# Design review: a nanobody against a GNAT family N-acetyltransferase from Halobacteriales

Target, a GNAT family N-acetyltransferase from Halobacteriales: MVNFIPLVPESPAFERVIDCYRDVWASAGEGEARTSVAERFSAHATYPGYRGVVALATDPDELAAAGVEGEDEAVLGYCYGYASRPDQYYHGLLRESLPVEEGDRWLADCFEFVELGVHVGARERGLGSTLHDALLDGVENATSLLTTGVENDPARRFYERRGWDVVHEPFESDDGRPYVVMGRSLGQDAGAAGSDRGRV

Starting design, a nanobody (VHH) numbered sequentially along its chain: QVQLQESGGGLVQAGGSLRLSCAGSGRDFSDYRVAWFRQAPGKEREFVSSIGSKKGSTVYRDSVKGRFTIARDNAANAVYLQMNSLKPEDTAVYYCAAARGPPGTEYWGQGTQVTVSS

Modelled complex:
């Protein structure tokens, strides 16, 4: 059984979330010190509008399936975000990179979708979709923005299937790779998305 | 982890010039996109300019285009903001910030005061 709990620094699962992050991103770049990741996640948890979710396994069969034998529990995935505000780095950068109308549309009341990671042993089980939906379900902002690599086709398709559109590209990262900014309207989107049963 | 130290602020008459420096600690500072933000009294902090890590691409707030120039010197582990034709509305505390990776991973300096008298 997989339980979905809040991602907060006080959680007994917090340290395991840091380990999951480091494992998820181990092949994507330099190894980041554990304490640096923990400090950053803790700082983000203090931001206005912060919301975080952890997928936690305690069942022995789930632990074995994820390859984490000998543990009482394992983090199978996590996600979090916070309100996008004018004094934040990427809010300001993006606003000055967009036409005024687009900046006003996307950034006036925006939730920054910051992190989504799924343990390698738990992938391809729909957990990413469940975490994504659980995070956004409680968000009161009008829009959400995220950043992903231009060449990350699986992530881009994942987000496109969930109603995200490209807002801006290219967006340079610190490793020189181009990133895309994707956006989604939140809240009253049911009618706009269309339903195959909407003819009822 | 990166630490940032701003310098070069001060008092200047309108029309004058100042050059701000953002000194980075750490061997990987050259891998960070660096931006300048500013905060005037009673206002929210706002973006001024940024420079990319690899290609050195620049972004400027419209109100400073043509007057401010951002540049980096990786040998000195520093980023500079040359501010010309200064106006009283440029008065603010100027902060540098460095980011490597997705949003929310940036580091901030403590700021340097710029005061432009008319």
């Amino acid at each position: 059984m997989v339980n979905f709990i809040p991602l907060v620094p006080e959680s007994p699962a917090f340290e395991r979330v840091i380990d999951c992050y480091r494992d998820v991103w181990a092949s994507a770049g330099e190894g980041e010190a554990r304490t640096s990741v923990a400090e950053r996640f803790s700082a983000h948890a203090t931001y206005p509008g912060y919301r975080g979710v952890v997928a936690l396994a305690t069942d022995p069969d789930e632990l074995a399936a994820a390859g984490v034998e000998g543990e009482d529990e394992a983090v199978l995935g996590y996600c979090y975000g916070y309100a996008s505000r004018p004094d934040q780095y990427y809010h300001g950068l993006l606003r000055e990179s967009l036409p005024v109308e687009e900046g006003d549309r996307w950034l006036a009341d925006c939730f920054e979708f910051v992190e989504l990671g799924v343990h390698v042993g738990a992938r391809e089980r729909g957990l990413g979709s469940t975490l994504h939906d659980a995070l956004l379900d409680g968000v009161e902002n009008a829009t959400s923005l995220l950043t992903t690599g231009v060449e990350n086709d699986p992530a881009r398709r994942f987000y496109e299937r969930r109603g995200w559109d490209v807002v801006h590209e290219p967006f340079e990262s610190d490793d020189g790779r181009p990133y895309v900014v994707m956006g989604r309207s939140l809240g009253q989107d049911a009618g706009a998305a269309g339903s195959d049963r909407g003819r009822v | 982890q990166v630490q940032l130290q701003e310098s070069g602020g001060g008092l200047v008459q309108a029309g004058g010039s100042l050059r701000l420096s953002c000194a980075g600690s750490g061997r990987d500072f050259s891998d960070y996109r660096v931006a300048w933000f500013r905060q005037a009294p009673g206002k929210e902090r706002e973006f001024v300019s940024s420079i990319g890590s690899k290609k050195g691409s620049t972004v400027y707030r419209d109100s400073v285009k043509g007057r401010f120039t951002i540049a980096r010197d990786n040998a000195a582990n520093a980023v500079y903001l040359q501010m010309n034709s200064l106006k009283p509305e440029d008065t603010a505390v100027y902060y540098c910030a460095a980011a490597r990776g997705p949003p929310g991973t940036e580091y901030w300096g403590q700021g340097t005061q710029v005061t432009v008298s008319s």

Every structure and binding effect described here was computed; none was measured in a laboratory.

## 1. Tyr32 to Phe and Ser57 to Tyr

The first variant changed Tyr32 to Phe in CDR1 and Ser57 to Tyr in CDR2. It was predicted to bind much more weakly than the starting design, which stayed as the incumbent. Residue 32 had no steady contact with the target before or after. Ser57 had hydrogen-bonded to the target's Glu172, whereas Tyr57 only packed against it. Elsewhere, the binder's Arg33 lost its backbone hydrogen bond to and packing on target Tyr89, and Ser53 lost a hydrogen bond to the backbone of Asp174. A likely reason is that the bulkier Tyr57 disturbed its neighbors, though the two substitutions were not separated.

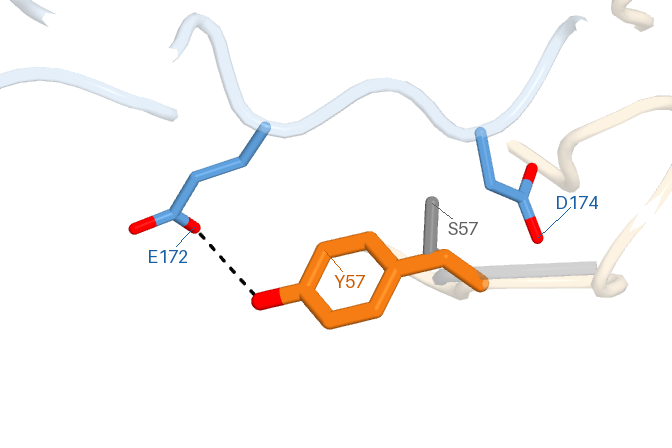
Ser57 to Tyr near target Glu172 and Asp174, with the old side chain in gray, the new one in orange and the target's residues in blue. The close-ups each come from a single predicted structure, whose polar contacts are dashed; the description keeps to bonds found in a majority of the models.

## 2. Arg33 to Gln, Ala99 to Val and Pro103 to Glu

This variant combined Arg33 to Gln in CDR1 with Ala99 to Val and Pro103 to Glu in CDR3. The model expected it to be a far weaker binder, and the incumbent was kept. Arg33 had formed a salt bridge with target Glu172 and packed on Tyr89 and Leu93; Ala99 had packed on Tyr89, and Pro103 on Tyr90. The variant could not be placed reliably, so its own contacts are unknown. Gln carries no charge and cannot replace the salt bridge, which may have contributed, but the three effects cannot be divided.

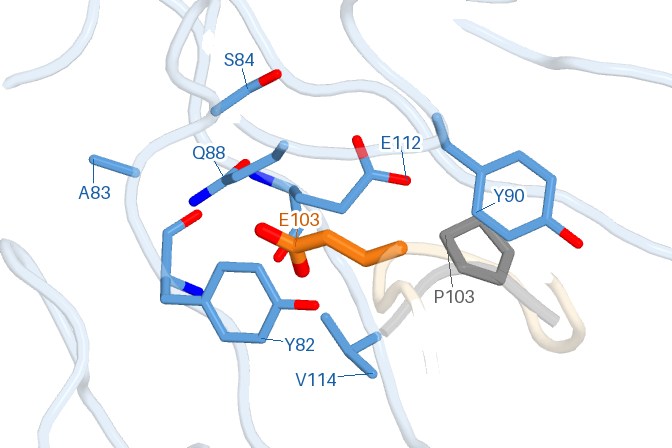
Pro103 to Glu, with the variant laid onto the earlier design's pose, near target Tyr90, Glu112 and Val114.

## 3. Ala35 to Met and Ala99 to Lys

Here Ala35 in CDR1 became Met and Ala99 in CDR3 became Lys. The pair was predicted to destabilize the complex severely, and the incumbent stood. Both alanines had packed on the same target residue, Tyr89. No trustworthy arrangement emerged for the variant, so there are no new contacts to compare. Both replacements are much larger than Ala, and the inference is that there was little spare room beside Tyr89.

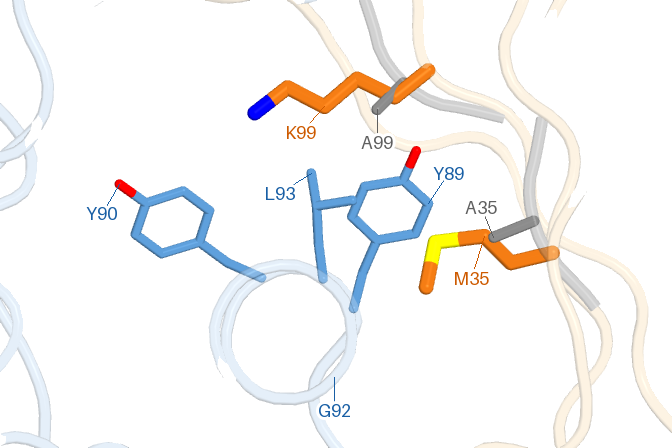
Ala35 to Met and Ala99 to Lys near target Tyr89, Tyr90, Gly92 and Leu93.

## 4. Asp31 to Glu, Val34 to Tyr and Lys54 to Gln

Three substitutions came together: Asp31 to Glu and Val34 to Tyr in CDR1, and Lys54 to Gln in CDR2. Predicted affinity rose, and this variant became the incumbent, carrying all three forward. Residue 31 had made only slight contact with target Asp174 and now made none that lasted; residue 34 stayed at the margin of Tyr89. Gln54 kept the packing of Lys54 on Asp175 and Gly176 and added a hydrogen bond between its backbone and that of Asp174. Ser53 gained a similar bond, and Glu106 packed on Gln88, while Arg33 lost its backbone bond to Tyr89. The extra backbone bonds in CDR2 may explain the gain, but no single substitution can be credited.

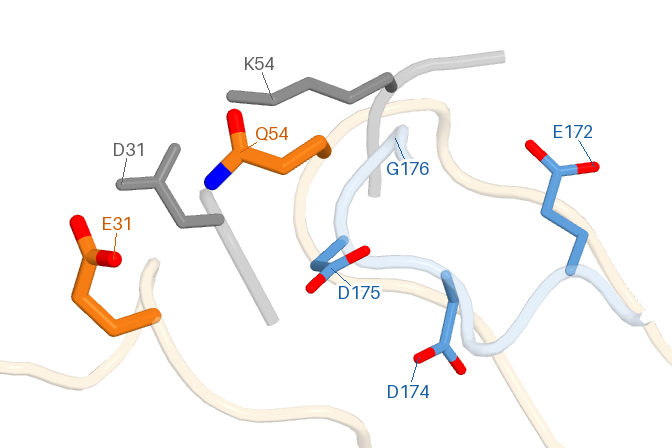
Lys54 to Gln and Asp31 to Glu near target Glu172, Asp174, Asp175 and Gly176.

## 5. Tyr34 to Phe, Ala35 to Asn and Thr105 to Gln

The next variant altered two neighbors in CDR1, Tyr34 to Phe and Ala35 to Asn, along with Thr105 to Gln in CDR3. It greatly underperformed the incumbent in silico and was dropped. Tyr34 had only grazed target Tyr89, Ala35 had packed firmly on that residue, and Thr105 had packed on Arg40. The predicted complex was too uncertain to show what replaced these contacts. Asn is larger and more polar than Ala, so it was probably a poor match for the surface of Tyr89, though the other two changes may have mattered too.

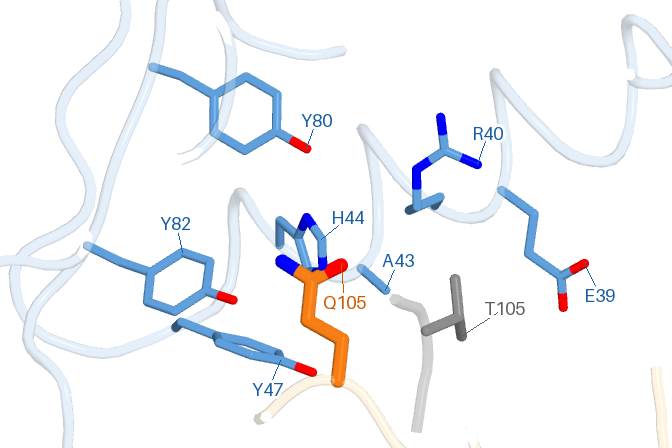
Thr105 to Gln, with the variant laid onto the earlier design's pose, near target Arg40, Ala43 and His44.

## 6. Gly52 to Ala and Gly104 to Leu

Two glycines were replaced, Gly52 by Ala in CDR2 and Gly104 by Leu in CDR3. The variant was expected to be a weaker binder, by a plain margin, and the incumbent remained. Gly52 had lain at the edge of target Asp174, and Ala52 held no steady contact. Gly104 had made a backbone hydrogen bond to His44; Leu104 lost it and packed on Tyr90 instead. Arg33 also stopped packing on Asp174, Ser53 lost its backbone bond there, and Pro102 left Tyr90. The new nonpolar contact apparently did not repay the lost bonds.

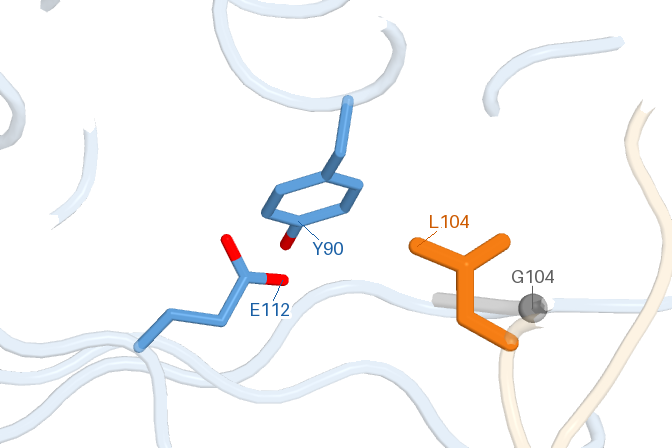
Gly104 to Leu, with the old binder laid onto the new pose, near target Tyr90 and Glu112.

## 7. Pro102 to Val and Gly104 to Pro

Both substitutions fell in CDR3: Pro102 to Val and Gly104 to Pro. The model predicted tighter binding, and the variant became the incumbent with both changes. Val102 kept the contacts of Pro102 with target Tyr90, Thr147 and Tyr179. Pro104 preserved the backbone hydrogen bond to His44 and added packing on Tyr89 and Tyr90. Glu106 gained a hydrogen bond to Tyr47, while Arg33 lost its packing on Tyr89. The nonpolar proline probably helped by adding contact with two aromatic residues without costing the His44 bond, although Val102 was never tested alone.

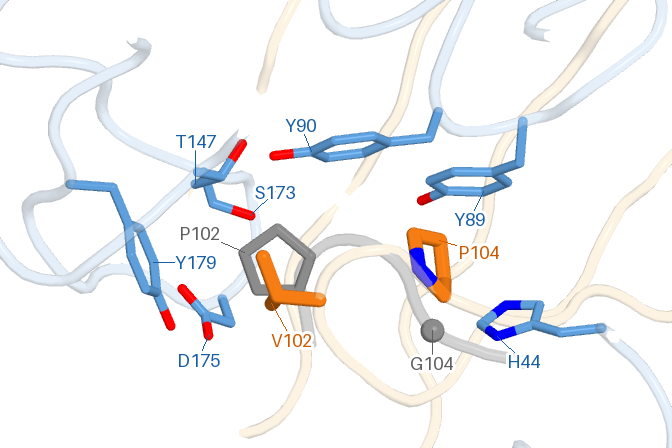
Pro102 to Val and Gly104 to Pro near target His44, Tyr89, Tyr90, Thr147 and Tyr179.

## 8. Ala35 to Leu and Ser53 to Ala

This variant paired Ala35 to Leu in CDR1 with Ser53 to Ala in CDR2. Predicted affinity fell sharply, leaving the incumbent in place. Ala35 had packed on target Tyr89, and Ser53 had only brushed Asp174. The model did not settle on a dependable interface for the replacements. Leu is nonpolar like Ala but considerably larger, so crowding against Tyr89 is a plausible cause; the contribution of Ala53 remains unknown.

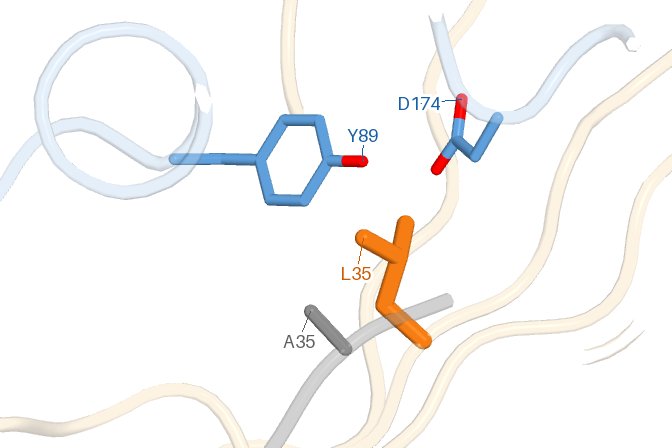
Ala35 to Leu near target Tyr89 and Asp174.

## 9. Ala99 to Gly and Glu106 to Ser

In CDR3, Ala99 was changed to Gly and Glu106 to Ser. The combination was predicted to bind far more weakly, and it was not adopted. Ala99 had packed on target Tyr89. Glu106 had been busier: its side chain hydrogen-bonded to Tyr47 and to the backbone of Tyr89, and it packed on Gln88 and Tyr89. With the variant's placement unresolved, the loss of these contacts cannot be confirmed. Ser is shorter than Glu and uncharged, so it probably could not cover the same group of partners.

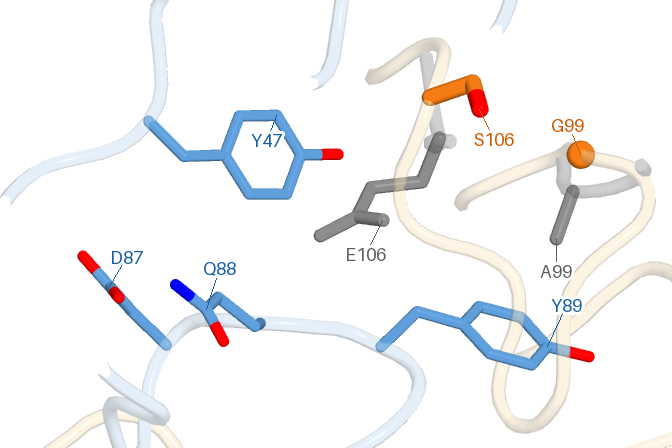
Glu106 to Ser and Ala99 to Gly, with the variant laid onto the earlier design's pose, near target Tyr47, Gln88 and Tyr89.

## 10. Thr105 to Gly and Glu106 to Phe

Adjacent CDR3 residues changed here, Thr105 to Gly and Glu106 to Phe. In silico, the variant fell far short of the incumbent, which was retained. Thr105 had packed on target Arg40 and Ala43, while Glu106 had held its hydrogen bonds to Tyr47 and the Tyr89 backbone. The new contacts could not be read with any assurance. The side chain of Phe cannot hydrogen-bond as Glu does, a likely part of the loss, but removing the Thr105 side chain may have added to it.

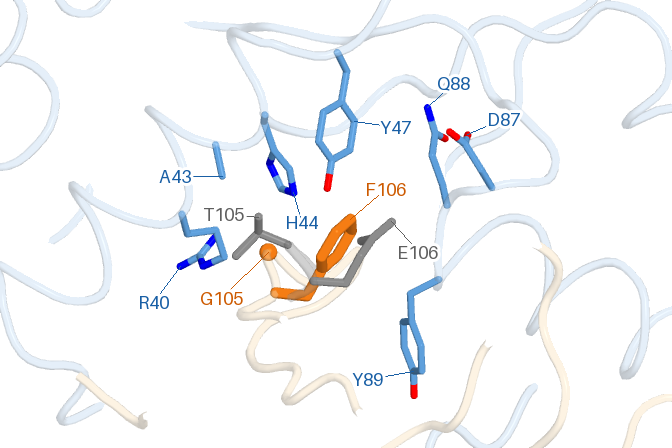
Glu106 to Phe and Thr105 to Gly near target Arg40, Tyr47, Gln88 and Tyr89.

## 11. Ser50 to Val and Pro104 to Arg

This variant joined Ser50 to Val in CDR2 with Pro104 to Arg in CDR3. The complex was predicted to be strongly destabilized, and the incumbent held. Ser50 had hydrogen-bonded to target Asp174 and packed on it; Pro104 had combined its backbone bond to His44 with packing on Tyr89 and Tyr90. What the new residues did is unclear, because the predicted interface was unreliable. One possible reason is that charged Arg suited the nonpolar role of Pro104 badly, with Val50 also unable to supply a side-chain hydrogen bond.

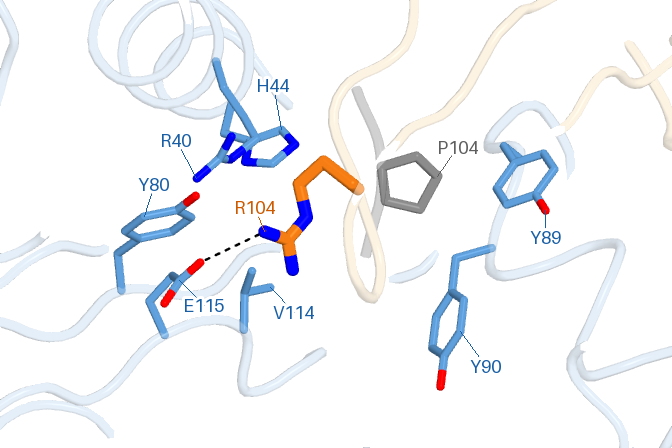
Pro104 to Arg near target His44, Tyr89, Tyr90 and Val114.

## 12. Ser50 to Thr and Ala99 to Asp

Ser50 in CDR2 became Thr, and Ala99 in CDR3 became Asp. The variant was expected to be a much weaker binder, so nothing was carried forward. Ser50 had bonded to target Asp174, and Ala99 had packed on Tyr89. Again no clear picture of the replacements emerged. Thr keeps the hydroxyl of Ser, so a missing hydroxyl cannot be the explanation here. Asp, however, put a charge where a small nonpolar side chain had met an aromatic one, which may have been costly.

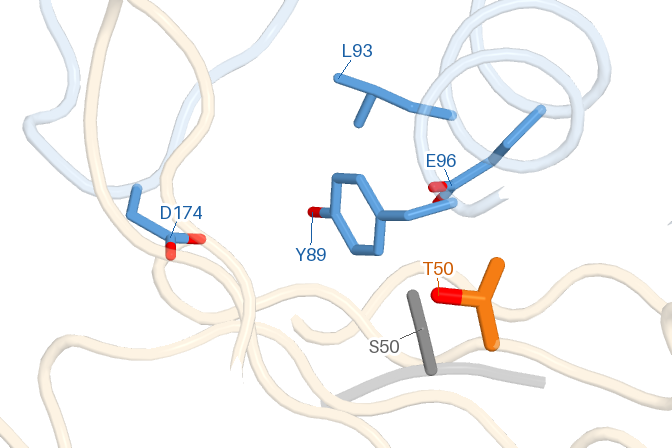
Ser50 to Thr near target Tyr89, Leu93, Glu96 and Asp174.

## 13. Tyr34 to Ile and Pro103 to Glu

The substitutions were Tyr34 to Ile in CDR1 and Pro103 to Glu in CDR3. Predicted affinity dropped by a large margin, and the incumbent was unchanged. Tyr34 had been marginal at target Tyr89, and Ile34 had no steady contact. Pro103 had packed on Tyr90, Glu112 and Val114; Glu103 kept only a backbone hydrogen bond to Tyr90, and the whole binder shifted on the target. Repulsion between Glu103 and the like-charged Glu112 could have driven it from that site.

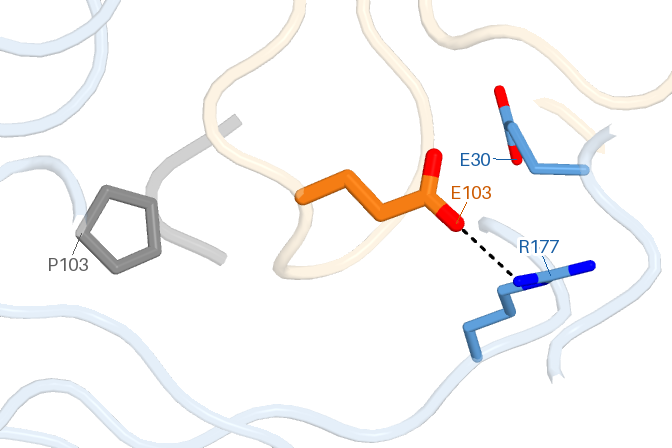
Pro103 to Glu, with the old binder laid onto the new pose, near target Glu30 and Arg177.

## 14. Pro104 to Gly and Tyr107 to Ile

Both changes were in CDR3: Pro104 to Gly and Tyr107 to Ile. The variant was predicted to bind much more weakly, and the incumbent stayed. Gly104 retained the backbone hydrogen bond to target His44 but lost the packing on Tyr89 and Tyr90. Tyr107 had been only a peripheral neighbor of Glu39, and Ile107 made no steady contact. Losing the proline's nonpolar surface probably hurt, but these contacts alone do not fully account for so large a drop.

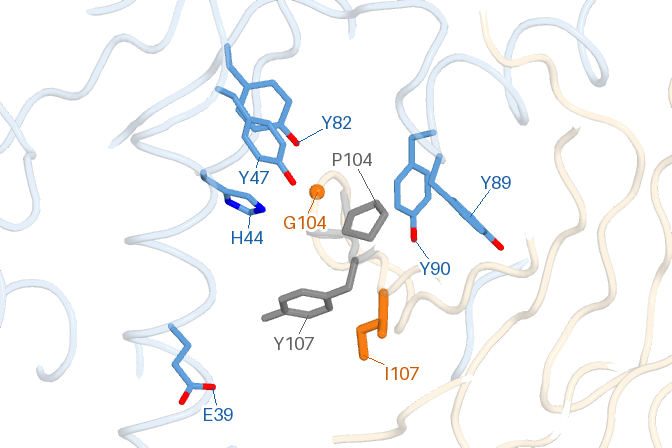
Pro104 to Gly and Tyr107 to Ile near target Glu39, His44, Tyr89 and Tyr90.

## 15. Gly52 to His, Arg100 to Trp and Glu106 to Tyr

Three substitutions were combined: Gly52 to His in CDR2, and Arg100 to Trp and Glu106 to Tyr in CDR3. The model put the variant far behind the incumbent, which was kept. Gly52 had lightly met target Asp174, and Arg100 had sat loosely near Ser36 and Arg40. Glu106 had the most to lose, with its bonds to Tyr47 and the Tyr89 backbone. The variant's contacts could not be established. Tyr lacks the negative charge of Glu, a possible cause, but two other bulky replacements blur the reading.

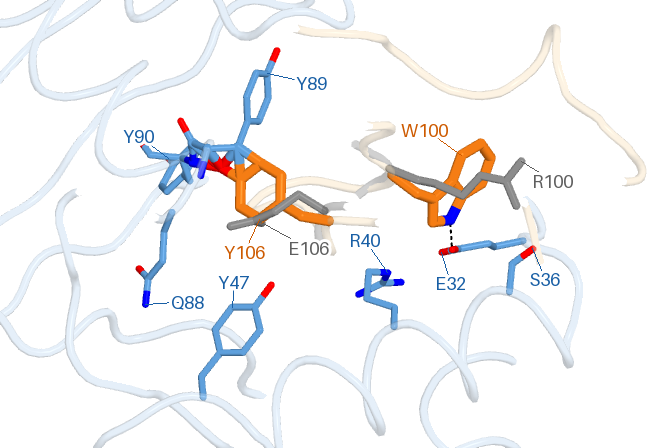
Glu106 to Tyr and Arg100 to Trp near target Ser36, Arg40, Tyr47, Gln88 and Tyr89.

## 16. Arg33 to Pro, Gly52 to Ser and Pro103 to Thr

This variant carried Arg33 to Pro in CDR1, Gly52 to Ser in CDR2 and Pro103 to Thr in CDR3. It was predicted to be plainly weaker, and the incumbent remained. Arg33 had packed on target Asp174 and Asp175 and formed a salt bridge with Asp174; Pro33 only packed on Asp174. Ser52 packed there too. Thr103 kept the contacts with Tyr90, Glu112 and Val114 and gained a backbone hydrogen bond to His44. Glu44 gained a salt bridge with Arg85, but Pro104 left Tyr89, and Glu106 exchanged its Tyr47 bond for one to the Tyr90 backbone. The lost positive charge at residue 33 may have outweighed the gains.

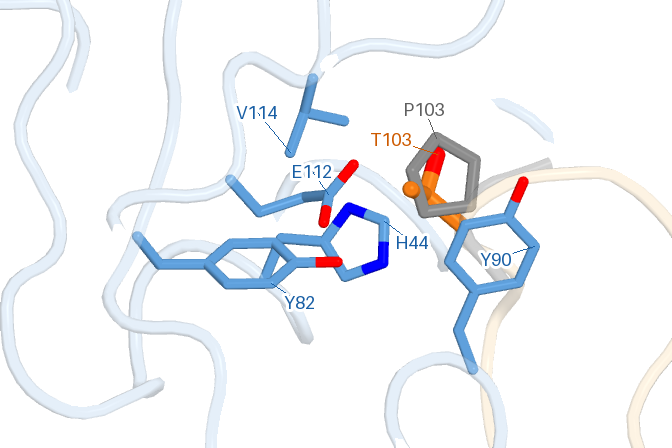
Pro103 to Thr near target His44, Tyr90, Glu112 and Val114.

## 17. Ser53 to Arg and Gly101 to Leu

The substitutions were Ser53 to Arg in CDR2 and Gly101 to Leu in CDR3. Together they were predicted to stabilize the complex, and the variant replaced the incumbent. Ser53 had barely met target Asp174; Arg53 made a backbone hydrogen bond to Asp174 and a side-chain bond to the backbone of Asp175. Gly101 had touched Arg40 lightly, whereas Leu101 packed on Tyr89, Leu93, Phe171, Glu172 and Tyr179. Arg33 moved its salt bridge from Asp174 to Glu172, and Pro103 lost its packing on Tyr90. The new nonpolar contacts and the positive charge near acidic residues probably both helped, in unknown proportion.

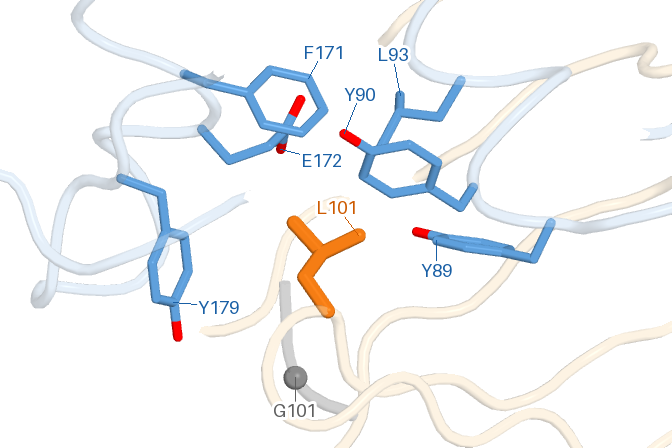
Gly101 to Leu, with the old binder laid onto the new pose, near target Tyr89, Leu93, Phe171, Glu172 and Tyr179.

## The best design and what this target wants

The last variant was the overall best, and it was predicted to bind far more tightly than the starting design. It carries seven substitutions: Asp31 to Glu, Val34 to Tyr, Ser53 to Arg, Lys54 to Gln, Gly101 to Leu, Pro102 to Val and Gly104 to Pro.

Best design: QVQLQESGGGLVQAGGSLRLSCAGSGRDFSEYRYAWFRQAPGKEREFVSSIGRQKGSTVYRDSVKGRFTIARDNAANAVYLQMNSLKPEDTAVYYCAAARLVPPTEYWGQGTQVTVSS

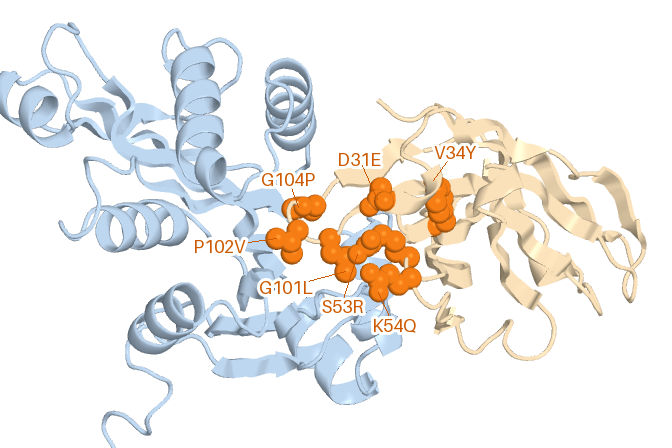
The whole final complex, with the target in pale blue, the binder in pale orange and the side chains that differ from the start as orange spheres.

The predictions favor a binder that surrounds target Tyr89 with small and nonpolar side chains and meets the acidic stretch from Glu172 to Asp175 with positive charge and hydrogen bonds. Positions 35 and 99 are best left as Ala: every replacement tried came with a large predicted loss, though always alongside other changes. Leu101 appears to suit the nonpolar patch beside Tyr89, and Pro104 did better than Gly, Leu or Arg in the combinations tested.

On the acidic side, the predictions favor Arg at 33 and 53, Gln at 54, and Ser at 50, where even Thr accompanied a large loss. Glu106 should keep its carboxylate, since Ser, Phe and Tyr all coincided with steep drops. At 103, Glu is best avoided near target Glu112; Thr came with a smaller loss, but Pro remains the safer choice. Nearly all these lessons come from combined substitutions, so testing them singly would be the most useful next step.